# Side-chain changes in a nanobody designed against CutA

The target is the divalent-cation tolerance protein CutA from unclassified Methanomassiliicoccales.

Target sequence: MYCSVLVTAPDLRTARDIGRTMVERGLAACVNIWEVSSIYRWKGEVHEGPEAAMLFKVPREGFDALRSAILEVHPYEVPCIVGYAITAGHPPYLDWISESAPPSGGEAQKPRRTGNDLIGR

Starting nanobody, numbered sequentially rather than by an antibody scheme: QVQLVESGGGLVQAGGSLRLSCAVSGRLPRKSATGWFRQAPGKEREFVATIMRIGDTTLYADSVKGRFTISRDTAKNMVFLQMNSLKIEDTALYYCAVAEAIYGPGVYIAGQYDYWGQGTQVTVSS

Backbone model:
């Protein structure tokens, strides 16, 4: 089982930094990143503002590890992190996801709390 | 609890520069943000810039991108707004504000900021 994980971030730079870190740590096989306009309700009012979206590809078993790692470095207290089941896919591409982001941290590194990967960019 | 003191406002010619300072007293949570809002006479308060503590993520209103830079000195518990290439339309009362947490994409919303300074006047003349 595989899933796509949608995550939003304040801007493109933040999305790229988070996305790169997760892929380098083997927590996701890849991430697609693009700019979005977000429309949302806050205290009874509707607001609009720019954000960036990230779409990660992972084995289903890797979702919780990815989510936890994102939460450690994401600037929002309650970020959008939403998983979508991949019900069909090109089989060699799905195999590549498993090879590139194996569950239980195949080649993943965890310098996370003090991590140089996220400080001093 | 958290108190904010702005300084650095004043009168400046168009094209000039000013640096605003915000001294923050008290301890801030890890996912807090400190930002600047401004209000011109007869207008609603508008977002200018913010710096989020996680990753020192900085965000700017479109109207100030490339001209203003927000930064933080953690040791002194201060936040700065460097304002370059000032325009007459930048004239406003500038407020420092702190949000203890930003929920979702709400960093642009004044209502997410819990603490506010008294404001410092910036006046840009031609």
């Amino acid at each position: 089982m595989y899933c796509s994980v949608l995550v939003t971030a304040p801007d493109l730079r933040t999305a790229r930094d988070i996305g790169r870190t997760m892929v380098e740590r083997g927590l996701a096989a890849c991430v697609n990143i693009w700019e979005v306009s977000s429309i949302y309700r806050w205290k009874g009012e509707v607001h609009e503002g720019p954000e960036a979206a990230m779409l990660f590809k992972v084995p289903r078993e890797g979702f919780d590890a990815l989510r936890s790692a994102i939460l450690e470095v994401h600037p929002y207290e309650v970020p959008c992190i939403v998983g979508y089941a991949i019900t069909a896919g090109h089989p060699p591409y799905l195999d590549w996801i498993s090879e590139s982001a194996p569950p239980s941290g195949g080649e993943a590194q965890k310098p996370r709390r003090t991590g140089n990967d996220l400080i001093g960019r | 609890q958290v108190q904010l003191v702005e300084s650095g406002g004043g009168l400046v010619q168009a094209g000039g520069s000013l640096r605003l300072s915000c001294a923050v007293s008290g301890r801030l949570p890890r996912k807090s943000a400190t930002g600047w809002f401004r209000q011109a006479p007869g207008k609603e308060r508008e977002f200018v810039a913010t710096i989020m503590r996680i990753g020192d993520t900085t965000l700017y209103a479109d109207s100030v991108k490339g001209r203003f830079t927000i930064s933080r000195d953690t040791a002194k518990n201060m936040v700065f707004l460097q304002m370059n290439s000032l325009k007459i339309e930048d004239t406003a009362l500038y407020y420092c504000a702190v949000a203890e947490a930003i929920y979702g994409p709400g960093v642009y919303i004044a209502g997410q900021y819990d603490y506010w300074g008294q404001g410092t006047q910036v006046t840009v003349s031609s």

All structures and binding outcomes described here are computed, not measured.

## G111R

Binder Gly111, in CDR3, only grazes target Trp42 and Lys43. G111R, compared with the starting design, is predicted to preserve affinity. The arginine forms a salt bridge with target Glu45, while binder Thr57 and Ile109 lose contact with target Pro10 and Trp42, respectively. These effects may cancel, and the starting design remains the running best.

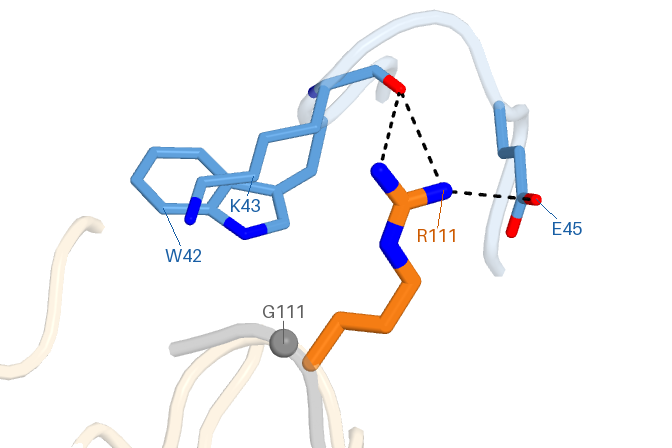
G111R, with the old side chain in gray, the new one in orange, and target Trp42, Lys43 and Glu45 in blue. Each close-up shows one of several predicted models, with close polar atoms joined by dashes; a bond that most other predictions lack is treated as absent in the text.

## G106A and Q112M

In CDR3, binder Gly106 lightly contacts target Tyr40, and binder Gln112 rests against target Trp42. Predicted affinity after G106A and Q112M is improved. Both new side chains pack against Trp42, plausibly giving its indole ring a more hydrophobic surround, although their contributions cannot be separated. Both changes are carried forward.

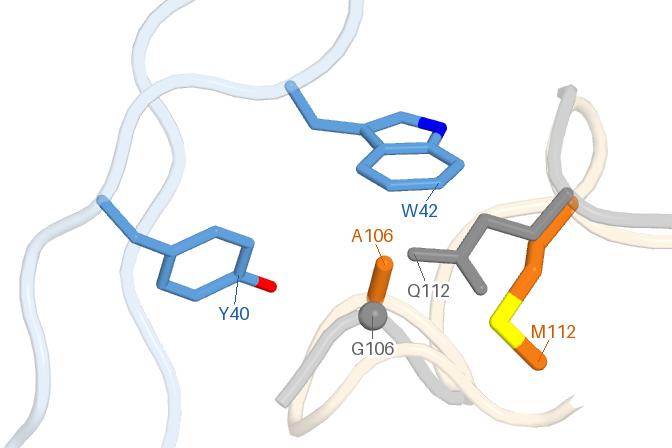
G106A and Q112M with target Tyr40 and Trp42.

## G111D

Binder Gly111 still makes only marginal contact with target Trp42 and Lys43. As far as modelled binding goes, G111D is beneficial. The aspartate lies against Lys43 and hydrogen-bonds to it through its own backbone. A negative charge may also suit the neighbouring lysine, though no salt bridge appears. This candidate becomes the running best.

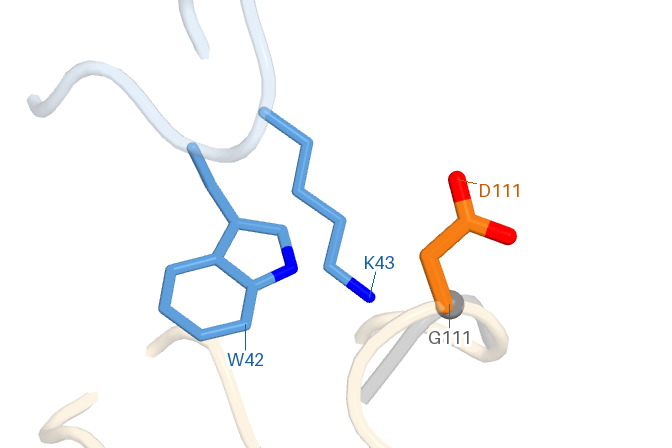
G111D beside target Trp42 and Lys43.

## Y103R

Binder Tyr103, in CDR3, packs against target Trp42, Glu77 and Val78. Y103R, compared with the running best, is predicted to reduce affinity. Arginine keeps only the Trp42 contact and does not pair with Glu77, suggesting that a broad aromatic ring serves this surface better than a positive charge. Tyrosine is retained.

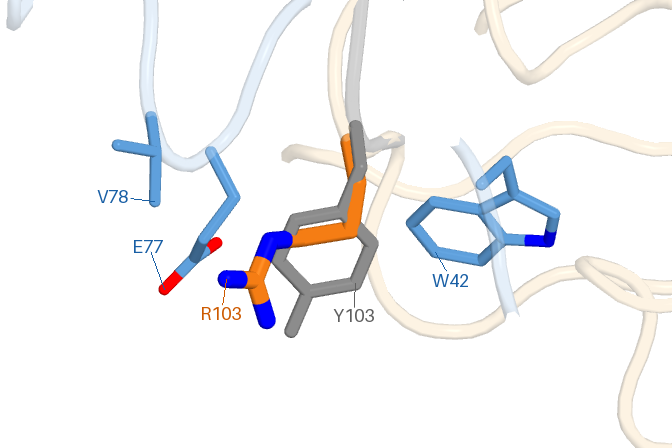
Y103R with target Trp42, Glu77 and Val78.

## K31F

Binder Lys31, in CDR1, hydrogen-bonds to the backbone of target Leu71, His74 and Tyr76, where a helix gives way to a loop. Computed affinity after K31F is greatly reduced. Phenylalanine leans on target Tyr76 and Glu77 but cannot make those bonds, and binder Thr57 and Met52 lose contact with target Pro10. The lysine's ammonium group probably satisfies carbonyls exposed at the helix end, and it stays.

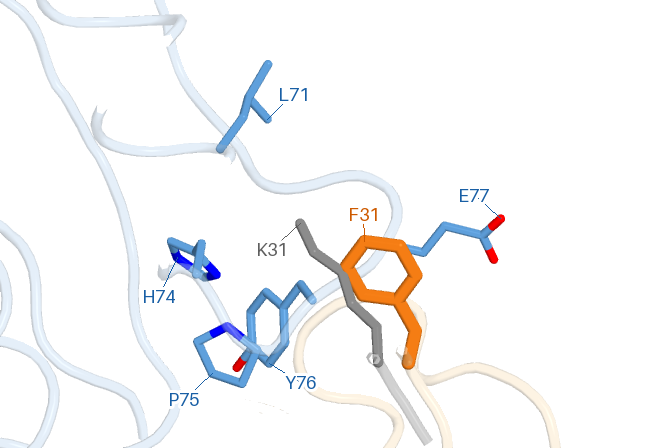
K31F with target Leu71, His74, Pro75, Tyr76 and Glu77.

## A101K and D111W

In CDR3, binder Ala101 touches target Glu77, while binder Asp111 engages target Lys43. For predicted binding, A101K with D111W is detrimental. The new lysine meets Glu77 without a salt bridge, and the new tryptophan only brushes target Trp42 and Lys43, losing the backbone hydrogen bond. That loss is a plausible cause, but either change could be responsible, and neither is kept.

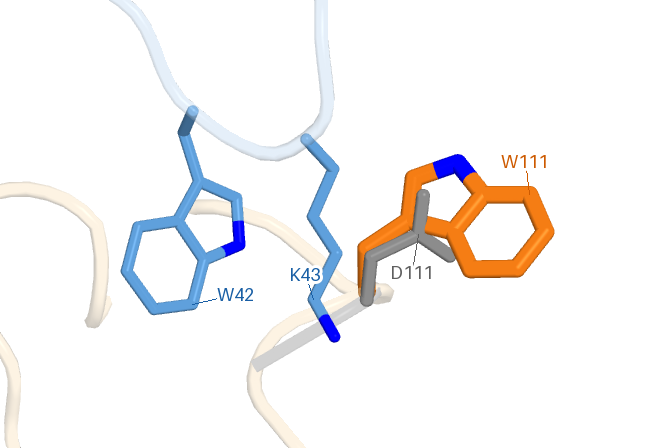
D111W beside target Trp42 and Lys43.

## P105E and D111N

Binder Pro105, in CDR3, sits against target Tyr40 and Glu51, its backbone hydrogen-bonded to Tyr40; binder Asp111 contacts target Lys43. P105E with D111N is predicted to reduce affinity sharply relative to the running best. The glutamate adds a hydrogen bond to target Ser38 but brings a negative charge close to Glu51. The asparagine keeps the backbone bond to Lys43 and adds a bond to target Trp42. Charge repulsion and the loss of proline's rigidity may outweigh these gains, although D111N could also contribute. Both changes are dropped.

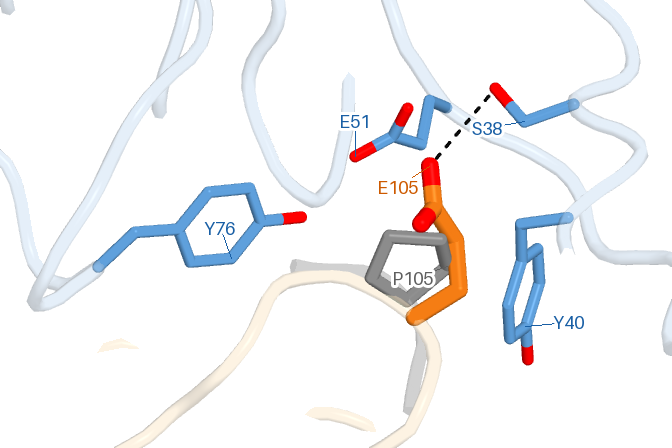
P105E with target Ser38, Tyr40, Glu51 and Tyr76.

## M52I

Binder Met52, in CDR2, spans target Pro10 and Pro75. Expected affinity after M52I is reduced. Isoleucine reaches only Pro75, and neighbouring binder residues Ile54 and Thr57 also lose contacts. A long, flexible side chain seems to bridge the prolines better than a β-branched one, and methionine remains.

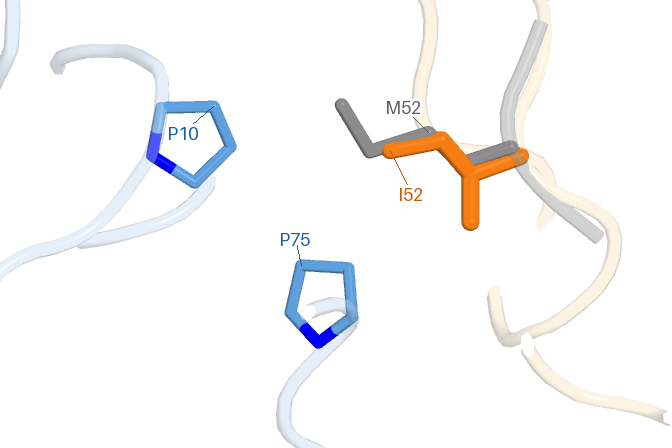
M52I with target Pro10 and Pro75.

## L59V

Binder Leu59, in CDR2, lies against Pro10 and Asp11 in a target loop. As far as predicted binding goes, L59V is strongly detrimental. Valine scarcely reaches Pro10, and binder Thr57 loses its hydrogen bond to target Thr14, although CDR3 gains hydrogen bonds elsewhere. Leucine, whose extra length probably helps seat CDR2, is retained.

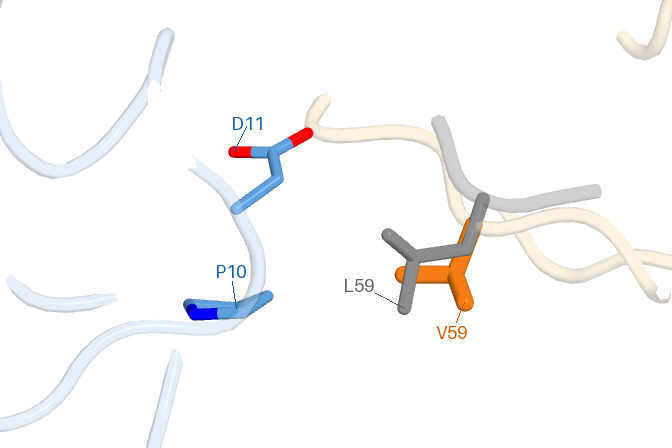
L59V beside target Pro10 and Asp11.

## I102T and I109S

In CDR3, binder Ile102 packs against target Tyr76 and pairs backbone to backbone with target Glu77. Binder Ile109 contacts target Tyr40, Trp42 and His47. I102T with I109S, compared with the running best, is predicted to lower affinity. Threonine preserves the backbone pairing but trades the Tyr76 packing for a hydrogen bond to the backbone of target Pro75, while serine merely skims His47. Lost hydrophobic contact at either site could explain the result, and neither change is adopted.

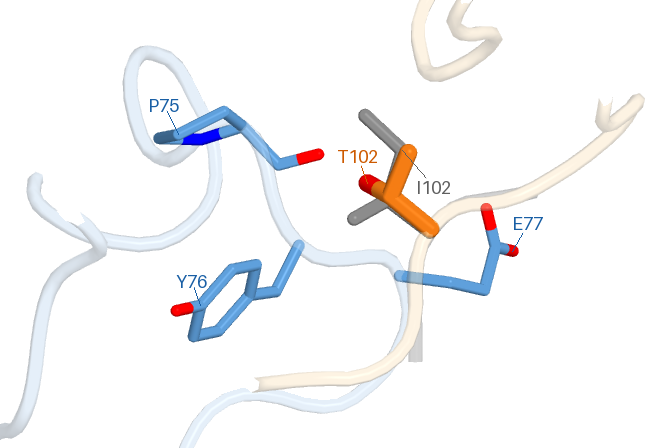
I102T with target Pro75, Tyr76 and Glu77.

## P105Y

Binder Pro105 contacts target Tyr40 and Glu51. Modelled affinity after P105Y is reduced. Tyrosine keeps the backbone bond to Tyr40, spreads along target His47 through Pro50 and hydrogen-bonds to the backbone of target Glu48. However, it leaves Glu51, and binder Tyr108 comes off Pro50. Proline stays, and its compact, rigid ring may matter more than added contact.

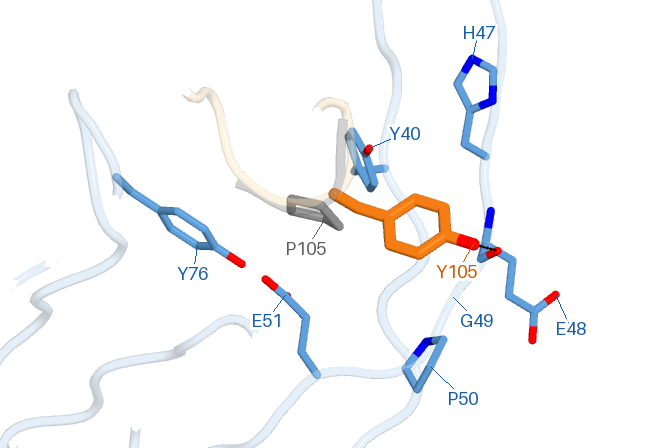
P105Y with target Tyr40, His47 through Glu51, and Tyr76.

## M112E

Binder Met112 rests on target Trp42. In terms of computed binding, M112E is highly detrimental. Glutamate still touches the tryptophan and adds a hydrogen bond to it, but this probably fails to repay the cost of stripping water from a carboxylate. Methionine is kept.

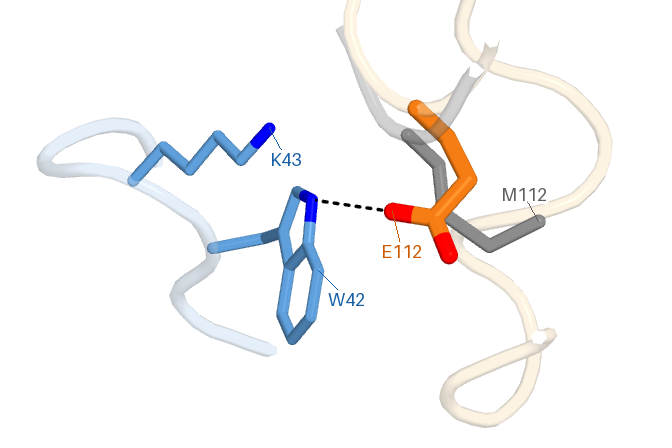
M112E beside target Trp42 and Lys43.

## L59D and G104H

Binder Leu59 covers target Pro10 and Asp11, while binder Gly104, in CDR3, grazes target Glu51 and Tyr76. L59D with G104H is predicted to leave affinity far below that of the running best. The aspartate makes no stable contact, perhaps being too short and repelled by Asp11. The histidine packs against target Tyr40 and Trp42, hydrogen-bonding to the latter, while binder Tyr103 and Ala106 lose their hold on Trp42. Either disruption could account for the decline, and both changes are discarded.

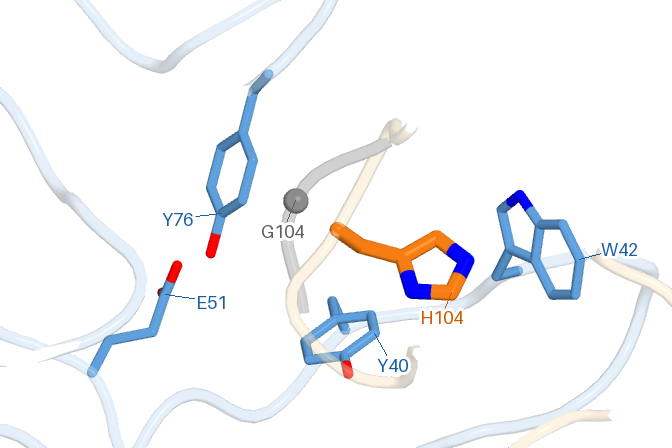
G104H with target Tyr40, Trp42, Glu51 and Tyr76.

## G104Y

This candidate changes only binder Gly104, close to target Glu51 and Tyr76. Predicted affinity after G104Y is greatly reduced. The modelled pose is too uncertain for contacts to explain why. Glycine remains, and may allow a close approach or a backbone turn that bulky residues cannot.

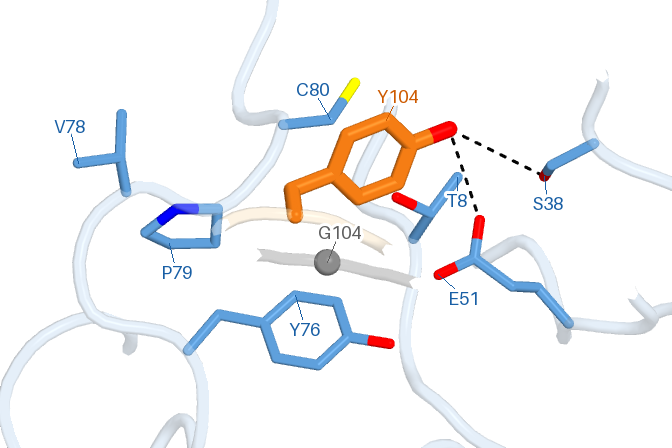
G104Y with target residues including Ser38, Glu51, Tyr76 and Val78.

## I109L

Binder Ile109 sits against the rings of target Tyr40, Trp42 and His47. As far as predicted binding goes, I109L is beneficial. Leucine touches the same residues, so the contacts alone do not explain the gain. Moving the branch point outward may improve the fit while preserving hydrophobic bulk. This candidate becomes the running best.

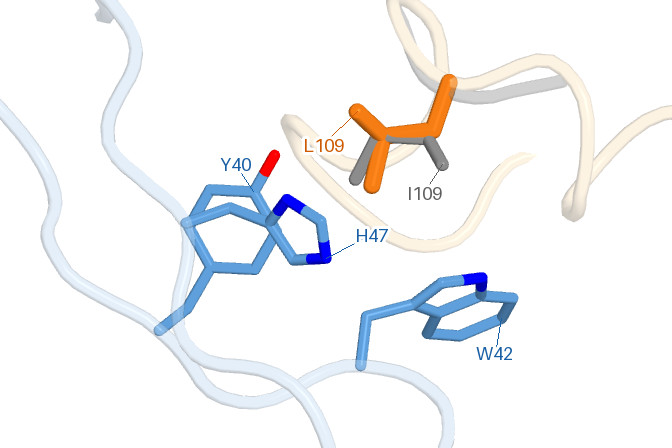
I109L with target Tyr40, Trp42 and His47.

## T57S and A106G

Binder Thr57, in CDR2, touches target Pro10 and hydrogen-bonds to target Thr14; binder Ala106 contacts target Trp42. T57S with A106G, compared with the running best, is predicted to reduce affinity markedly. Serine keeps the Thr14 bond but leaves Pro10. Glycine leaves Trp42, and its backbone bonds to target Tyr40 in place of binder Pro105. Each change removes a methyl group that appears to supply useful packing, but their effects are not separated. Neither is kept.

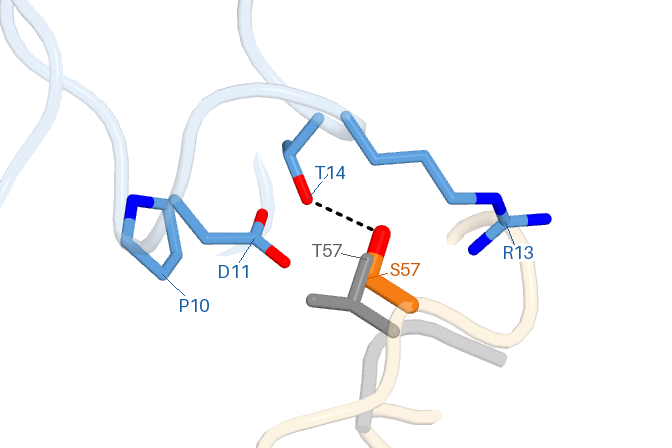
T57S with target Pro10, Asp11, Arg13 and Thr14.

## G106A, I109L, G111D and Q112M together

The best design overall carries these four CDR3 changes. It is predicted to bind far better than the starting nanobody, with moderate confidence in the modelled interface.

Final sequence: QVQLVESGGGLVQAGGSLRLSCAVSGRLPRKSATGWFRQAPGKEREFVATIMRIGDTTLYADSVKGRFTISRDTAKNMVFLQMNSLKIEDTALYYCAVAEAIYGPAVYLADMYDYWGQGTQVTVSS

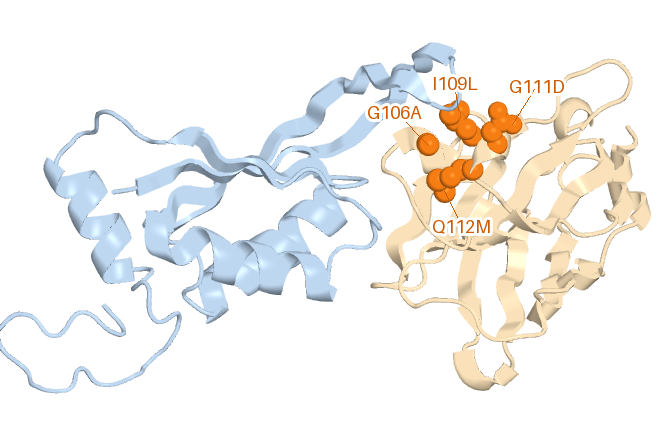
The final complex, with CutA in pale blue, the nanobody in pale orange and the changed side chains as orange spheres.

## What CutA wants from a binder

The predictions favor nonpolar packing around target Tyr40, Trp42 and His47, supplied by binder Ala106, Leu109 and Met112, with binder Asp111 beside target Lys43. Within CDR3, they also favor an aromatic ring at 103, glycine at 104 and proline at 105. Binder Ile102 anchors this loop to target Tyr76 and Glu77, though its contribution is not isolated.

Elsewhere, the predictions favor binder Lys31 as a hydrogen-bond donor to the target's helix end, and long hydrophobic side chains at binder positions 52 and 59 that reach target Pro10 alongside binder Thr57.

They disfavor shortening these CDR2 side chains, adding bulk at binder position 104 or 105, and placing a carboxylate at 112 or, less certainly, 105. An added hydrogen bond or salt bridge does not by itself ensure better predicted binding, particularly when existing packing is lost.